# Tuning a minibinder against a GatB/YqeY domain protein

The target was a GatB/YqeY domain-containing protein from Chloroflexota, possibly a single domain of it. Its binding site was almost entirely helical, with R27, F28, A31 and N35 along one stretch and R98, T102, D105, L114 and E118 along another.

Target sequence: MSLKDQLQADLKTAMLSKQEQRRDVIRFTQAALKNAELAKQQKLVKERSHLWQTGQVDAEGNRIINEAELEKQRAEIDQLARLTDEEQLAVLTTEVKRRRETIADAENAGRSELLKQEQAELEILLDYLPKQLSREAVMAAAQKVVAEVGAKSPQDTGKVMSKLMPQLKGKADGKLISEVVKELLVG

The starting binder had 63 residues and met the site with two helices.

Starting binder: DNEAILKIIKRKRQQLRNFMRVLEAMEDDDDDDDDDDERRDFREAIKKLLAYLRRLYALARKQ

Structure prediction before any mutation:
């Protein structure tokens, strides 16, 4: 069951149960997925438009297109524009990152009312991600990378992060990862 | 801190732009009547996001 399908099913449940905040978070996530699909479709249309555009015009000034090829390409583009499960997860990961940044900003502004709302929304989004790694698991992964690249000082942070971040993307907060690496290389 | 609230506003405005783009794409499709409930849901989400933005702007003004 894809993320898109799970969100649609959970939307029905949230509406029937009158879980207003969960409903709204699901709607925001569906919009983000749809936007990503629209962007993917638009890119494919732009890349392939030469296949049906003849470059010629009729006597009335209308562009002459290869309609059979357009129909073929439209069907193929619709299929190709669908997000893979990995692409859907990436969209959700980006939304989680934005929520975490907002929580940090709300903390810096001393706004507890904003903090509660954003934390509740984050928890709802996290239900759809792979299980998040504990600080200990992030520490263990970071220690392996530090040893693997031979990192010994804060100047090696970029080297560690470039190898560690792909392994932990979507499974841990980027702020947590940075703090763990800093602790290992600075103390 | 107004800077922190302004960052939050920027992110929420990007969310609003995402919703508006999706809604615009739906309104251009005359062939799919099954989208009426989906369009209503996106409009409701937009309305709530606008209310949230109004709260954020009010907070920024008081800082």
């Amino acid at each position: 069951m894809s993320l898109k399908d799970q969100l649609q099913a959970d939307l029905k449940t949230a509406m029937l149960s009158k879980q207003e905040q969960r409903r709204d978070v699901i709607r925001f996530t569906q919009a983000a997925l749809k936007n990503a699909e629209l962007a993917k479709q638009q890119k494919l249309v732009k890349e392939r438009s030469h296949l049906w555009q003849t470059g010629q015009v009729d006597a009335e000034g209308n562009r002459i297109i290869n309609e059979a090829e357009l129909e073929k390409q439209r069907a193929e583009i619709d299929q190709l524009a669908r997000l893979t499960d990995e692409e859907q997860l990436a969209v959700l990961t980006t939304e989680v990152k934005r929520r975490r940044e907002t929580i940090a900003d709300a903390e810096n502004a001393g706004r507890s009312e904003l903090l509660k709302q954003e934390q509740a929304e984050l928890e709802i989004l996290l239900d759809y991600l792979p299980k998040q790694l504990s600080r200990e698991a992030v520490m263990a992964a970071a220690q392996k990378v530090v040893a693997e690249v031979g990192a010994k000082s804060p100047q090696d942070t970029g080297k560690v992060m470039s190898k560690l971040m792909p392994q932990l993307k979507g499974k841990a907060d980027g702020k947590l990862i940075s703090e763990v690496v800093k602790e290992l290389l600075v103390g | 801190d107004n800077e922190a609230i302004l960052k939050i506003i920027k992110r929420k405005r990007q969310q609003l732009r995402n919703f508006m783009r999706v809604l615009e794409a739906m309104e251009d499709d005359d062939d799919d009547d099954d989208d009426d409930d989906e369009r209503r849901d996106f409009r409701e989400a937009i309305k709530k996001l606008l209310a949230y933005l109004r709260r954020l702007y009010a907070l920024a003004r008081k800082q």

All structures and binding outcomes here were computed, not measured. Each variant was built on, and compared with, the best design so far, called the current lead.

## D41S

With D41S introduced, the predicted verdict for binding was essentially no change. On the binder's second helix, D41 had formed a salt bridge with target R27. Serine offered a hydrogen bond instead, apparently an adequate replacement. The starting design remained the lead.

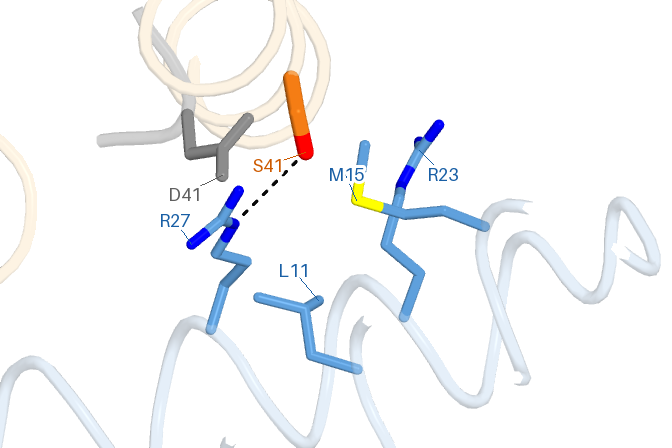
D41S near target R23 and R27, with the old side chain in gray, the new one in orange and target residues in blue. Here and below, any dashes link polar atoms that lie close in one sampled model; the discussion ignores those that don't recur across predictions.

## Q14Y

Under the Q14Y variant, the modelled interaction was largely unaffected. Q14, on the first helix, had no steady partner. Tyrosine lay against target R98 and hydrogen-bonded to it, but the added contact brought no clear advantage and was not kept.

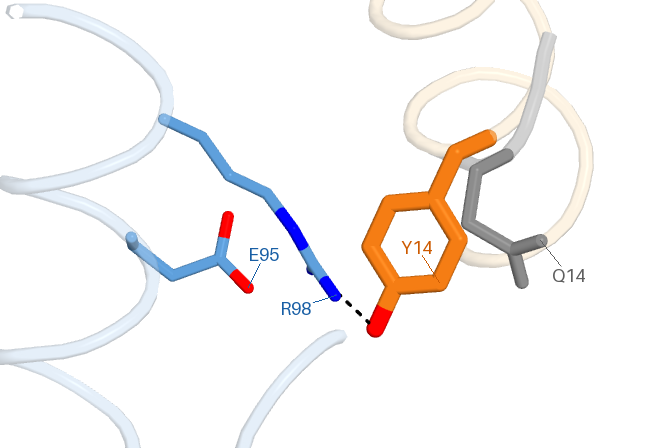
Q14Y beside target E95 and R98.

## D37E

The D37E variant's predicted affinity stayed level with the current lead. Neither acid made steady contact with the target from this second-helix position, so the longer side chain probably had little to act on. D37 stayed.

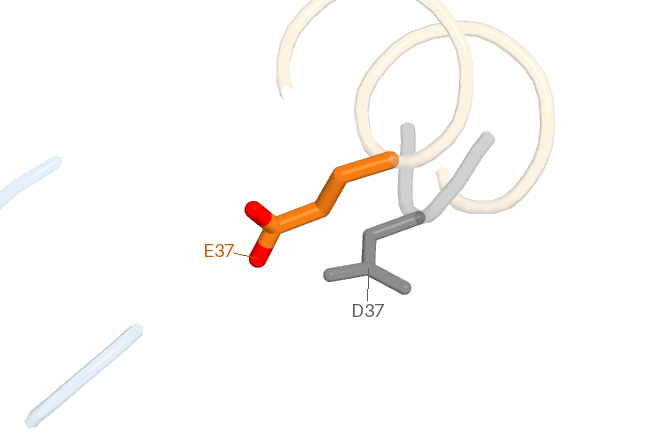
D37E, with no target residue close enough to show.

## A45F

A45F yielded a binder predicted to grip far less firmly. The small alanine on the second helix had sat against target R27 and F28. With phenylalanine, no reliable bound arrangement emerged, perhaps because the broad, rigid ring did not fit there. It was dropped.

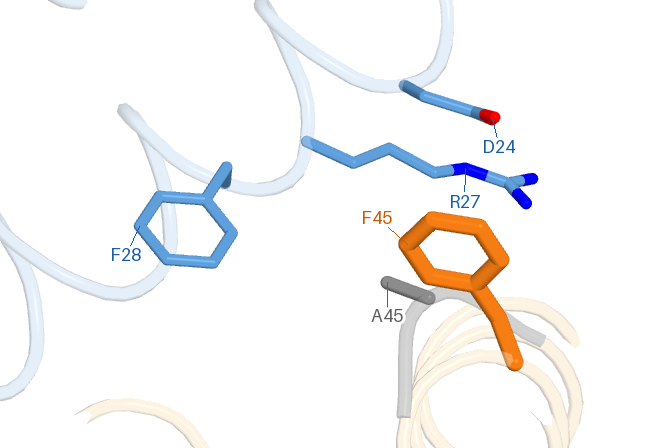
A45F among target D24, R27 and F28.

## L59I

With L59I, the computed verdict was an improvement. Near the end of the second helix, leucine had touched target L114, and isoleucine reached R111 as well. On the first helix, binder I5 and Q15 gained contacts with target A109 and F28. Branching closer to the backbone may have suited this patch, and the variant became the lead.

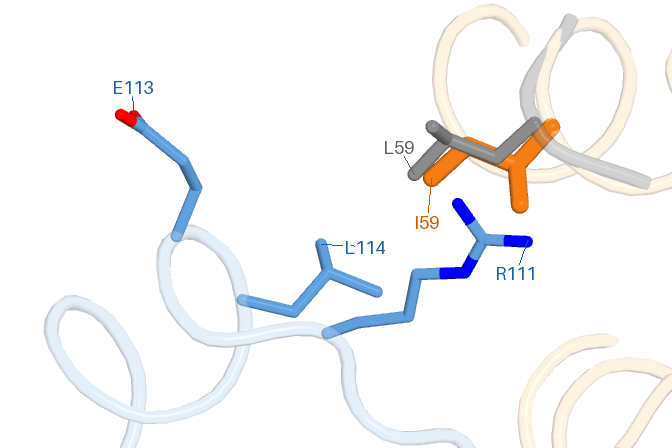
L59I near target R111, E113 and L114.

## I8L/Y52R

Under I8L/Y52R, predicted binding was strongly disfavoured. On the first helix, I8 had nestled against target T102, D105 and A106, whereas leucine touched T102 and E118. On the second, Y52 had contacted target L114 and Q117 and hydrogen-bonded to E118. Arginine held on to Q117 and paired with E121, but gave up L114 and E118.

A new salt bridge may have been poor compensation for the lost packing, though neither substitution was tested alone. Both were discarded.

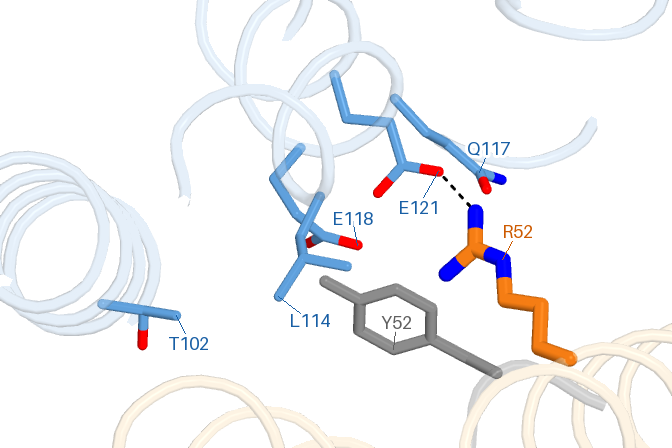
Y52R among target L114, Q117, E118 and E121.

## I59V

The I59V variant's predicted affinity sank below the current lead. Valine still touched target R111 but no longer L114, and binder Y52 lost L114 too. Valine branches like isoleucine but is a carbon shorter, suggesting that reach mattered alongside shape. I59 stayed.

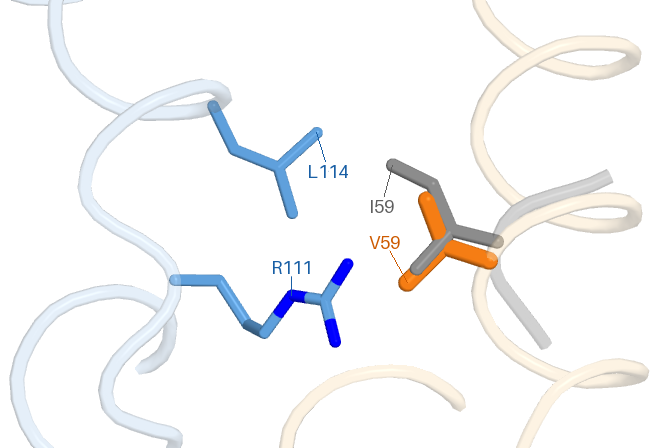
I59V beside target R111 and L114.

## R11H

R11H yielded a binder expected to hold the target less firmly. From the first helix, R11 had lain along target E101, hydrogen-bonded to T102 and formed a salt bridge with D105. Histidine touched only R98. It was probably too short to engage this polar patch broadly, and was not kept.

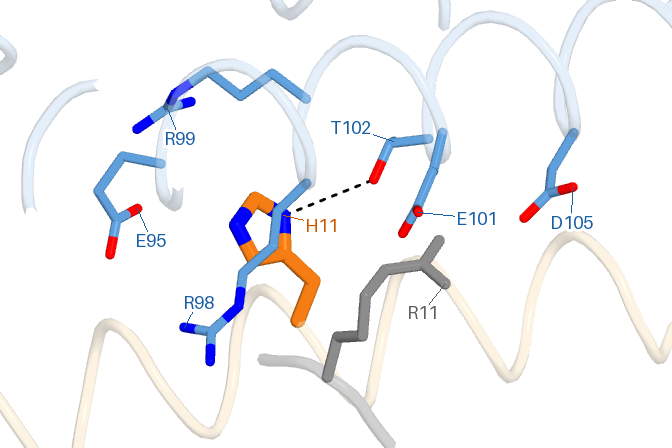
R11H facing target R98, E101, T102 and D105.

## R55Y

When R55Y was introduced, the predicted verdict was impairment. R55, on the second helix, had hydrogen-bonded to target Q117, while tyrosine found no steady partner. The binder's E38 also lost its salt bridge to target K34, so the cost may not have been purely local. R55 was retained.

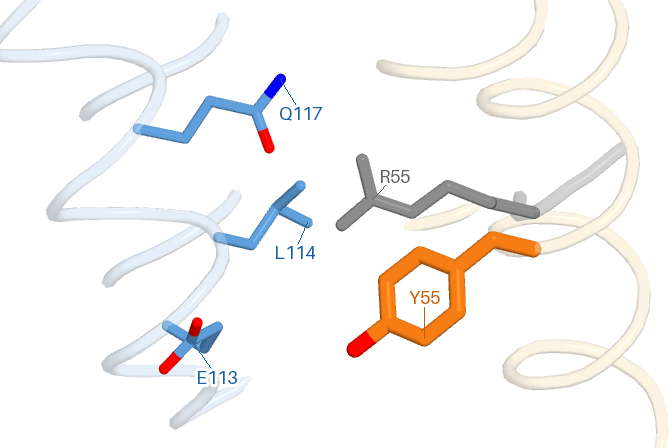
R55Y near target E113, L114 and Q117.

## N18V

Under N18V, the modelled interaction was favoured. The first-helix asparagine had touched only target N35, and valine added F28 and A31. A compact nonpolar side chain plausibly suited that ring and methyl group better than an amide did.

Binder V22 also gained target A31, while binder E38 and F42 settled against R27. Although R55 lost its hydrogen bond to target Q117, this variant became the lead.

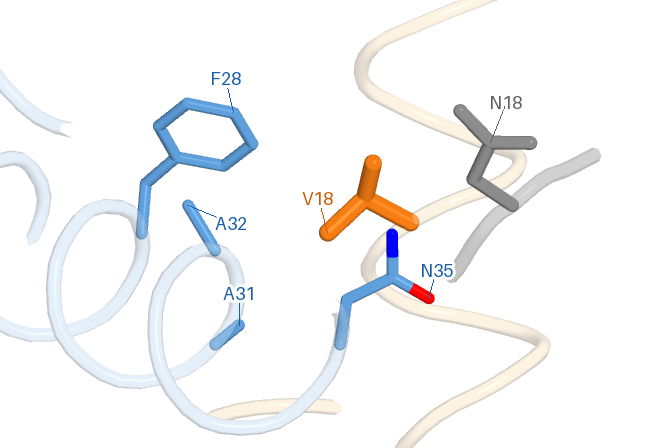
V18, introduced by N18V, among target F28, A31, A32 and N35.

## K7E/F19E

The K7E/F19E variant's predicted affinity fell far below the current lead. On the first helix, K7 had rested against target D105, and F19 against F28 and A31. The variant had no dependable bound structure. One glutamate may have repelled D105 and the other placed charge against a nonpolar patch, but their effects could not be separated. Neither was kept.

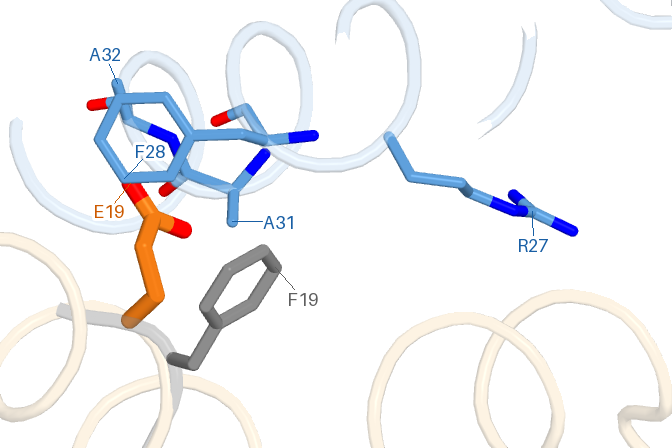
F19E near target F28 and A31, with the variant laid onto the earlier design's pose.

## K7R

K7R yielded a binder predicted to grip about as firmly as the current lead. Arginine preserved lysine's contact with target D105 and added a salt bridge. Either long, positive side chain seemed acceptable beside this acid, and K7 stayed.

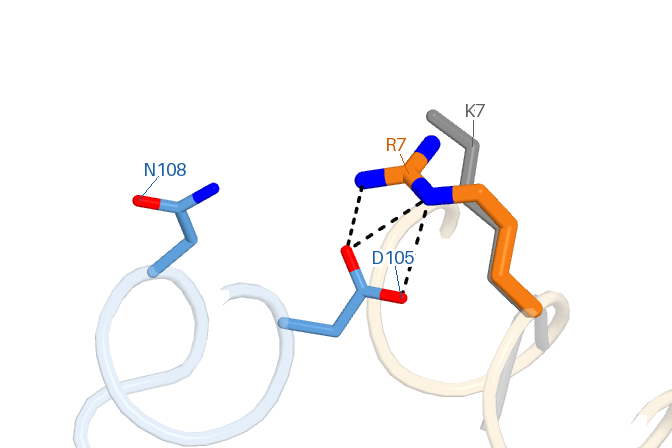
K7R beside target D105 and N108.

## R11Y/K48R

With R11Y/K48R, the computed verdict was little change. Tyrosine gave up R11's salt bridges to target E101 and D105, but spread across E95, R98, R99 and T102, hydrogen-bonding to E95. On the second helix, R48 kept lysine's salt bridges to target E20 and D24 and fitted more closely against both.

Broad contact may have substituted for charge at position 11, unless K48R masked a loss. The lead was unchanged.

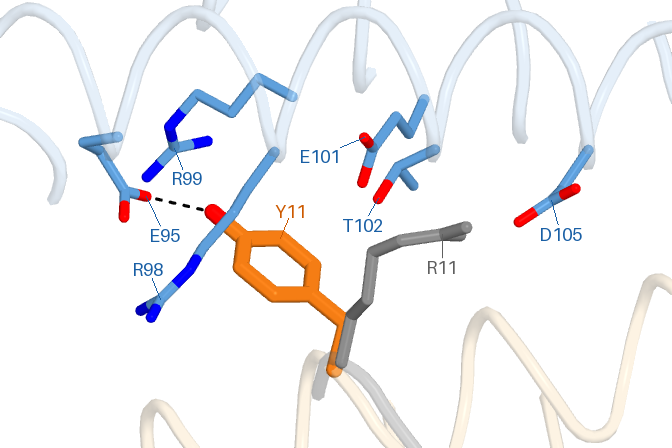
R11Y among target E95, R98, R99 and T102.

## E38R/D41Y

Under E38R/D41Y, predicted binding was disfavoured. On the second helix, E38 had touched target R27 and formed a salt bridge with K34, whereas arginine made no steady contact. Y41 still touched R27 but could not form a salt bridge.

Serine had been tolerated at position 41, so losing that charge alone seemed an unlikely explanation. Removing both acids and adding a positive charge near basic target residues may have been too much. The pair was dropped.

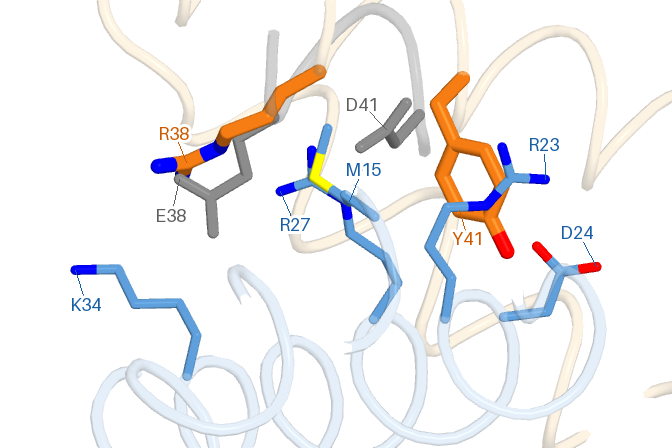
E38R and D41Y near target R27 and K34.

## F19L/A45L

The F19L/A45L variant's predicted affinity rose above the current lead. L19 kept phenylalanine's contact with target F28 but let go of A31. A45 had no steady contact in the current lead, and leucine there reached target D24, R27 and F28.

Leucine may have filled space that phenylalanine at position 45 had fitted poorly, or the smaller residue at 19 may have made room. The credit belonged to the pair, which became the lead.

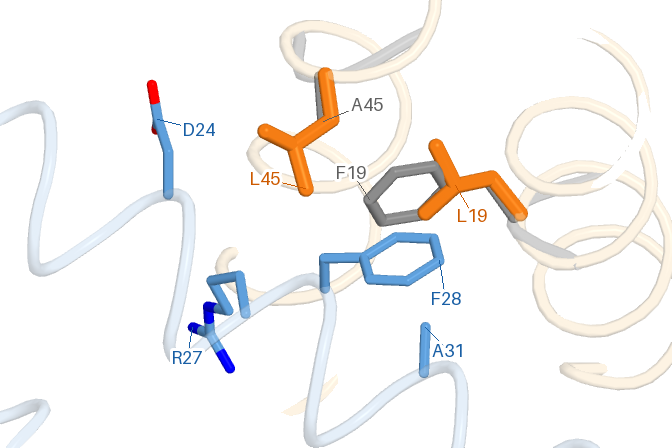
F19L and A45L around target D24, R27, F28 and A31.

## Q14Y on the updated lead

Q14Y yielded a binder expected to hold just about as firmly. Glutamine had only grazed target R98, and tyrosine made fuller contact, this time without a hydrogen bond. Again the extra contact offered no clear benefit, so Q14 stayed.

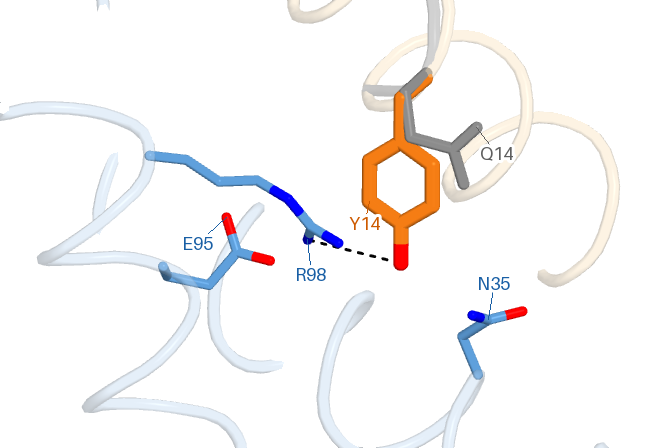
Q14Y near target N35, E95 and R98.

## D1S

With D1S, the predicted verdict was a large impairment. At the binder's N-terminus, both aspartate and serine merely brushed target N108 and A109, so local contacts did not explain it. Farther away, binder V18 lost target F28 and A31, while I5 and I8 gained R111 and L114, hinting at a shift in how the binder sat. D1 was retained.

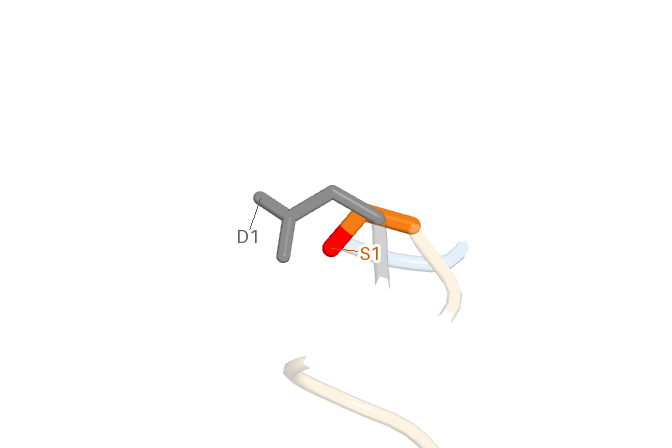
D1S, with no target residue near enough to be drawn.

## K12R/L45F

Under K12R/L45F, the modelled interaction was strongly disfavoured. On the first helix, R12 kept lysine's salt bridge to target E118 and added E121, but approached the like-charged R99. F45 touched target D24 and F28 while losing R27. Either substitution could have hurt, although the earlier A45F result cast suspicion on the ring. Both were discarded.

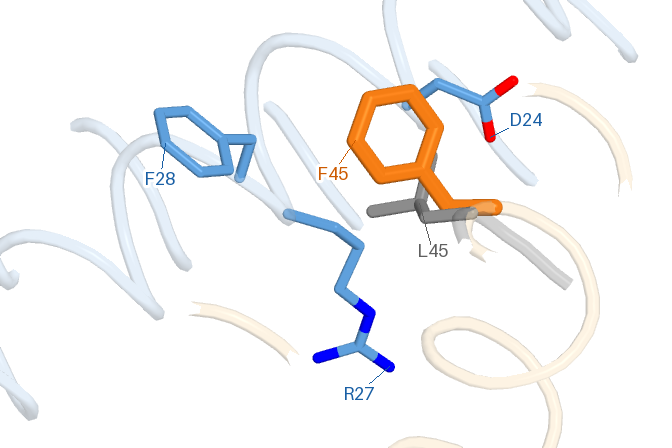
L45F beside target D24, R27 and F28.

## The final design

The best design overall was the F19L/A45L variant, carrying N18V/F19L/A45L/L59I relative to the start. It was predicted to bind far better than the starting binder, with a confidently modelled interface.

Final binder: DNEAILKIIKRKRQQLRVLMRVLEAMEDDDDDDDDDDERRDFRELIKKLLAYLRRLYAIARKQ

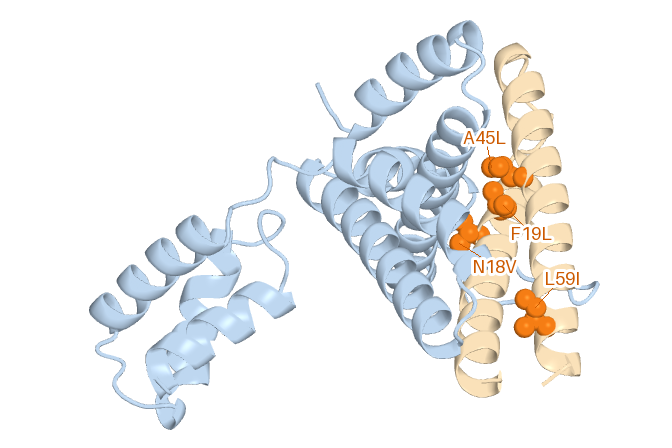
The final complex, with the target in pale blue, the binder in pale orange and the substituted side chains as orange spheres.

## What this target wants

The predictions favoured small to medium aliphatic side chains around target F28 and A31: valine at binder position 18 and leucines, tested together, at 19 and 45. At 59, beside target R111, isoleucine did better than leucine or valine. I8 against target T102, D105 and A106, and Y52 against L114 and E118, also carried the modelled interface.

Around that packing, the favoured design matched the target's charges. Binder K7 and R11 faced target D105, K12 paired with E118, and K48 with E20 and D24. Acidic E38 and D41 met the basic patch of target R27 and K34. There was some latitude, including serine at 41, arginine at 7 and the R11Y/K48R pair, but extra salt bridges or hydrogen bonds did not reliably help.

The predictions argued against phenylalanine at 45, histidine at 11, tyrosine at 55, and the pairs I8L/Y52R, K7E/F19E and E38R/D41Y. They also favoured keeping D1, even though it hardly touched the target.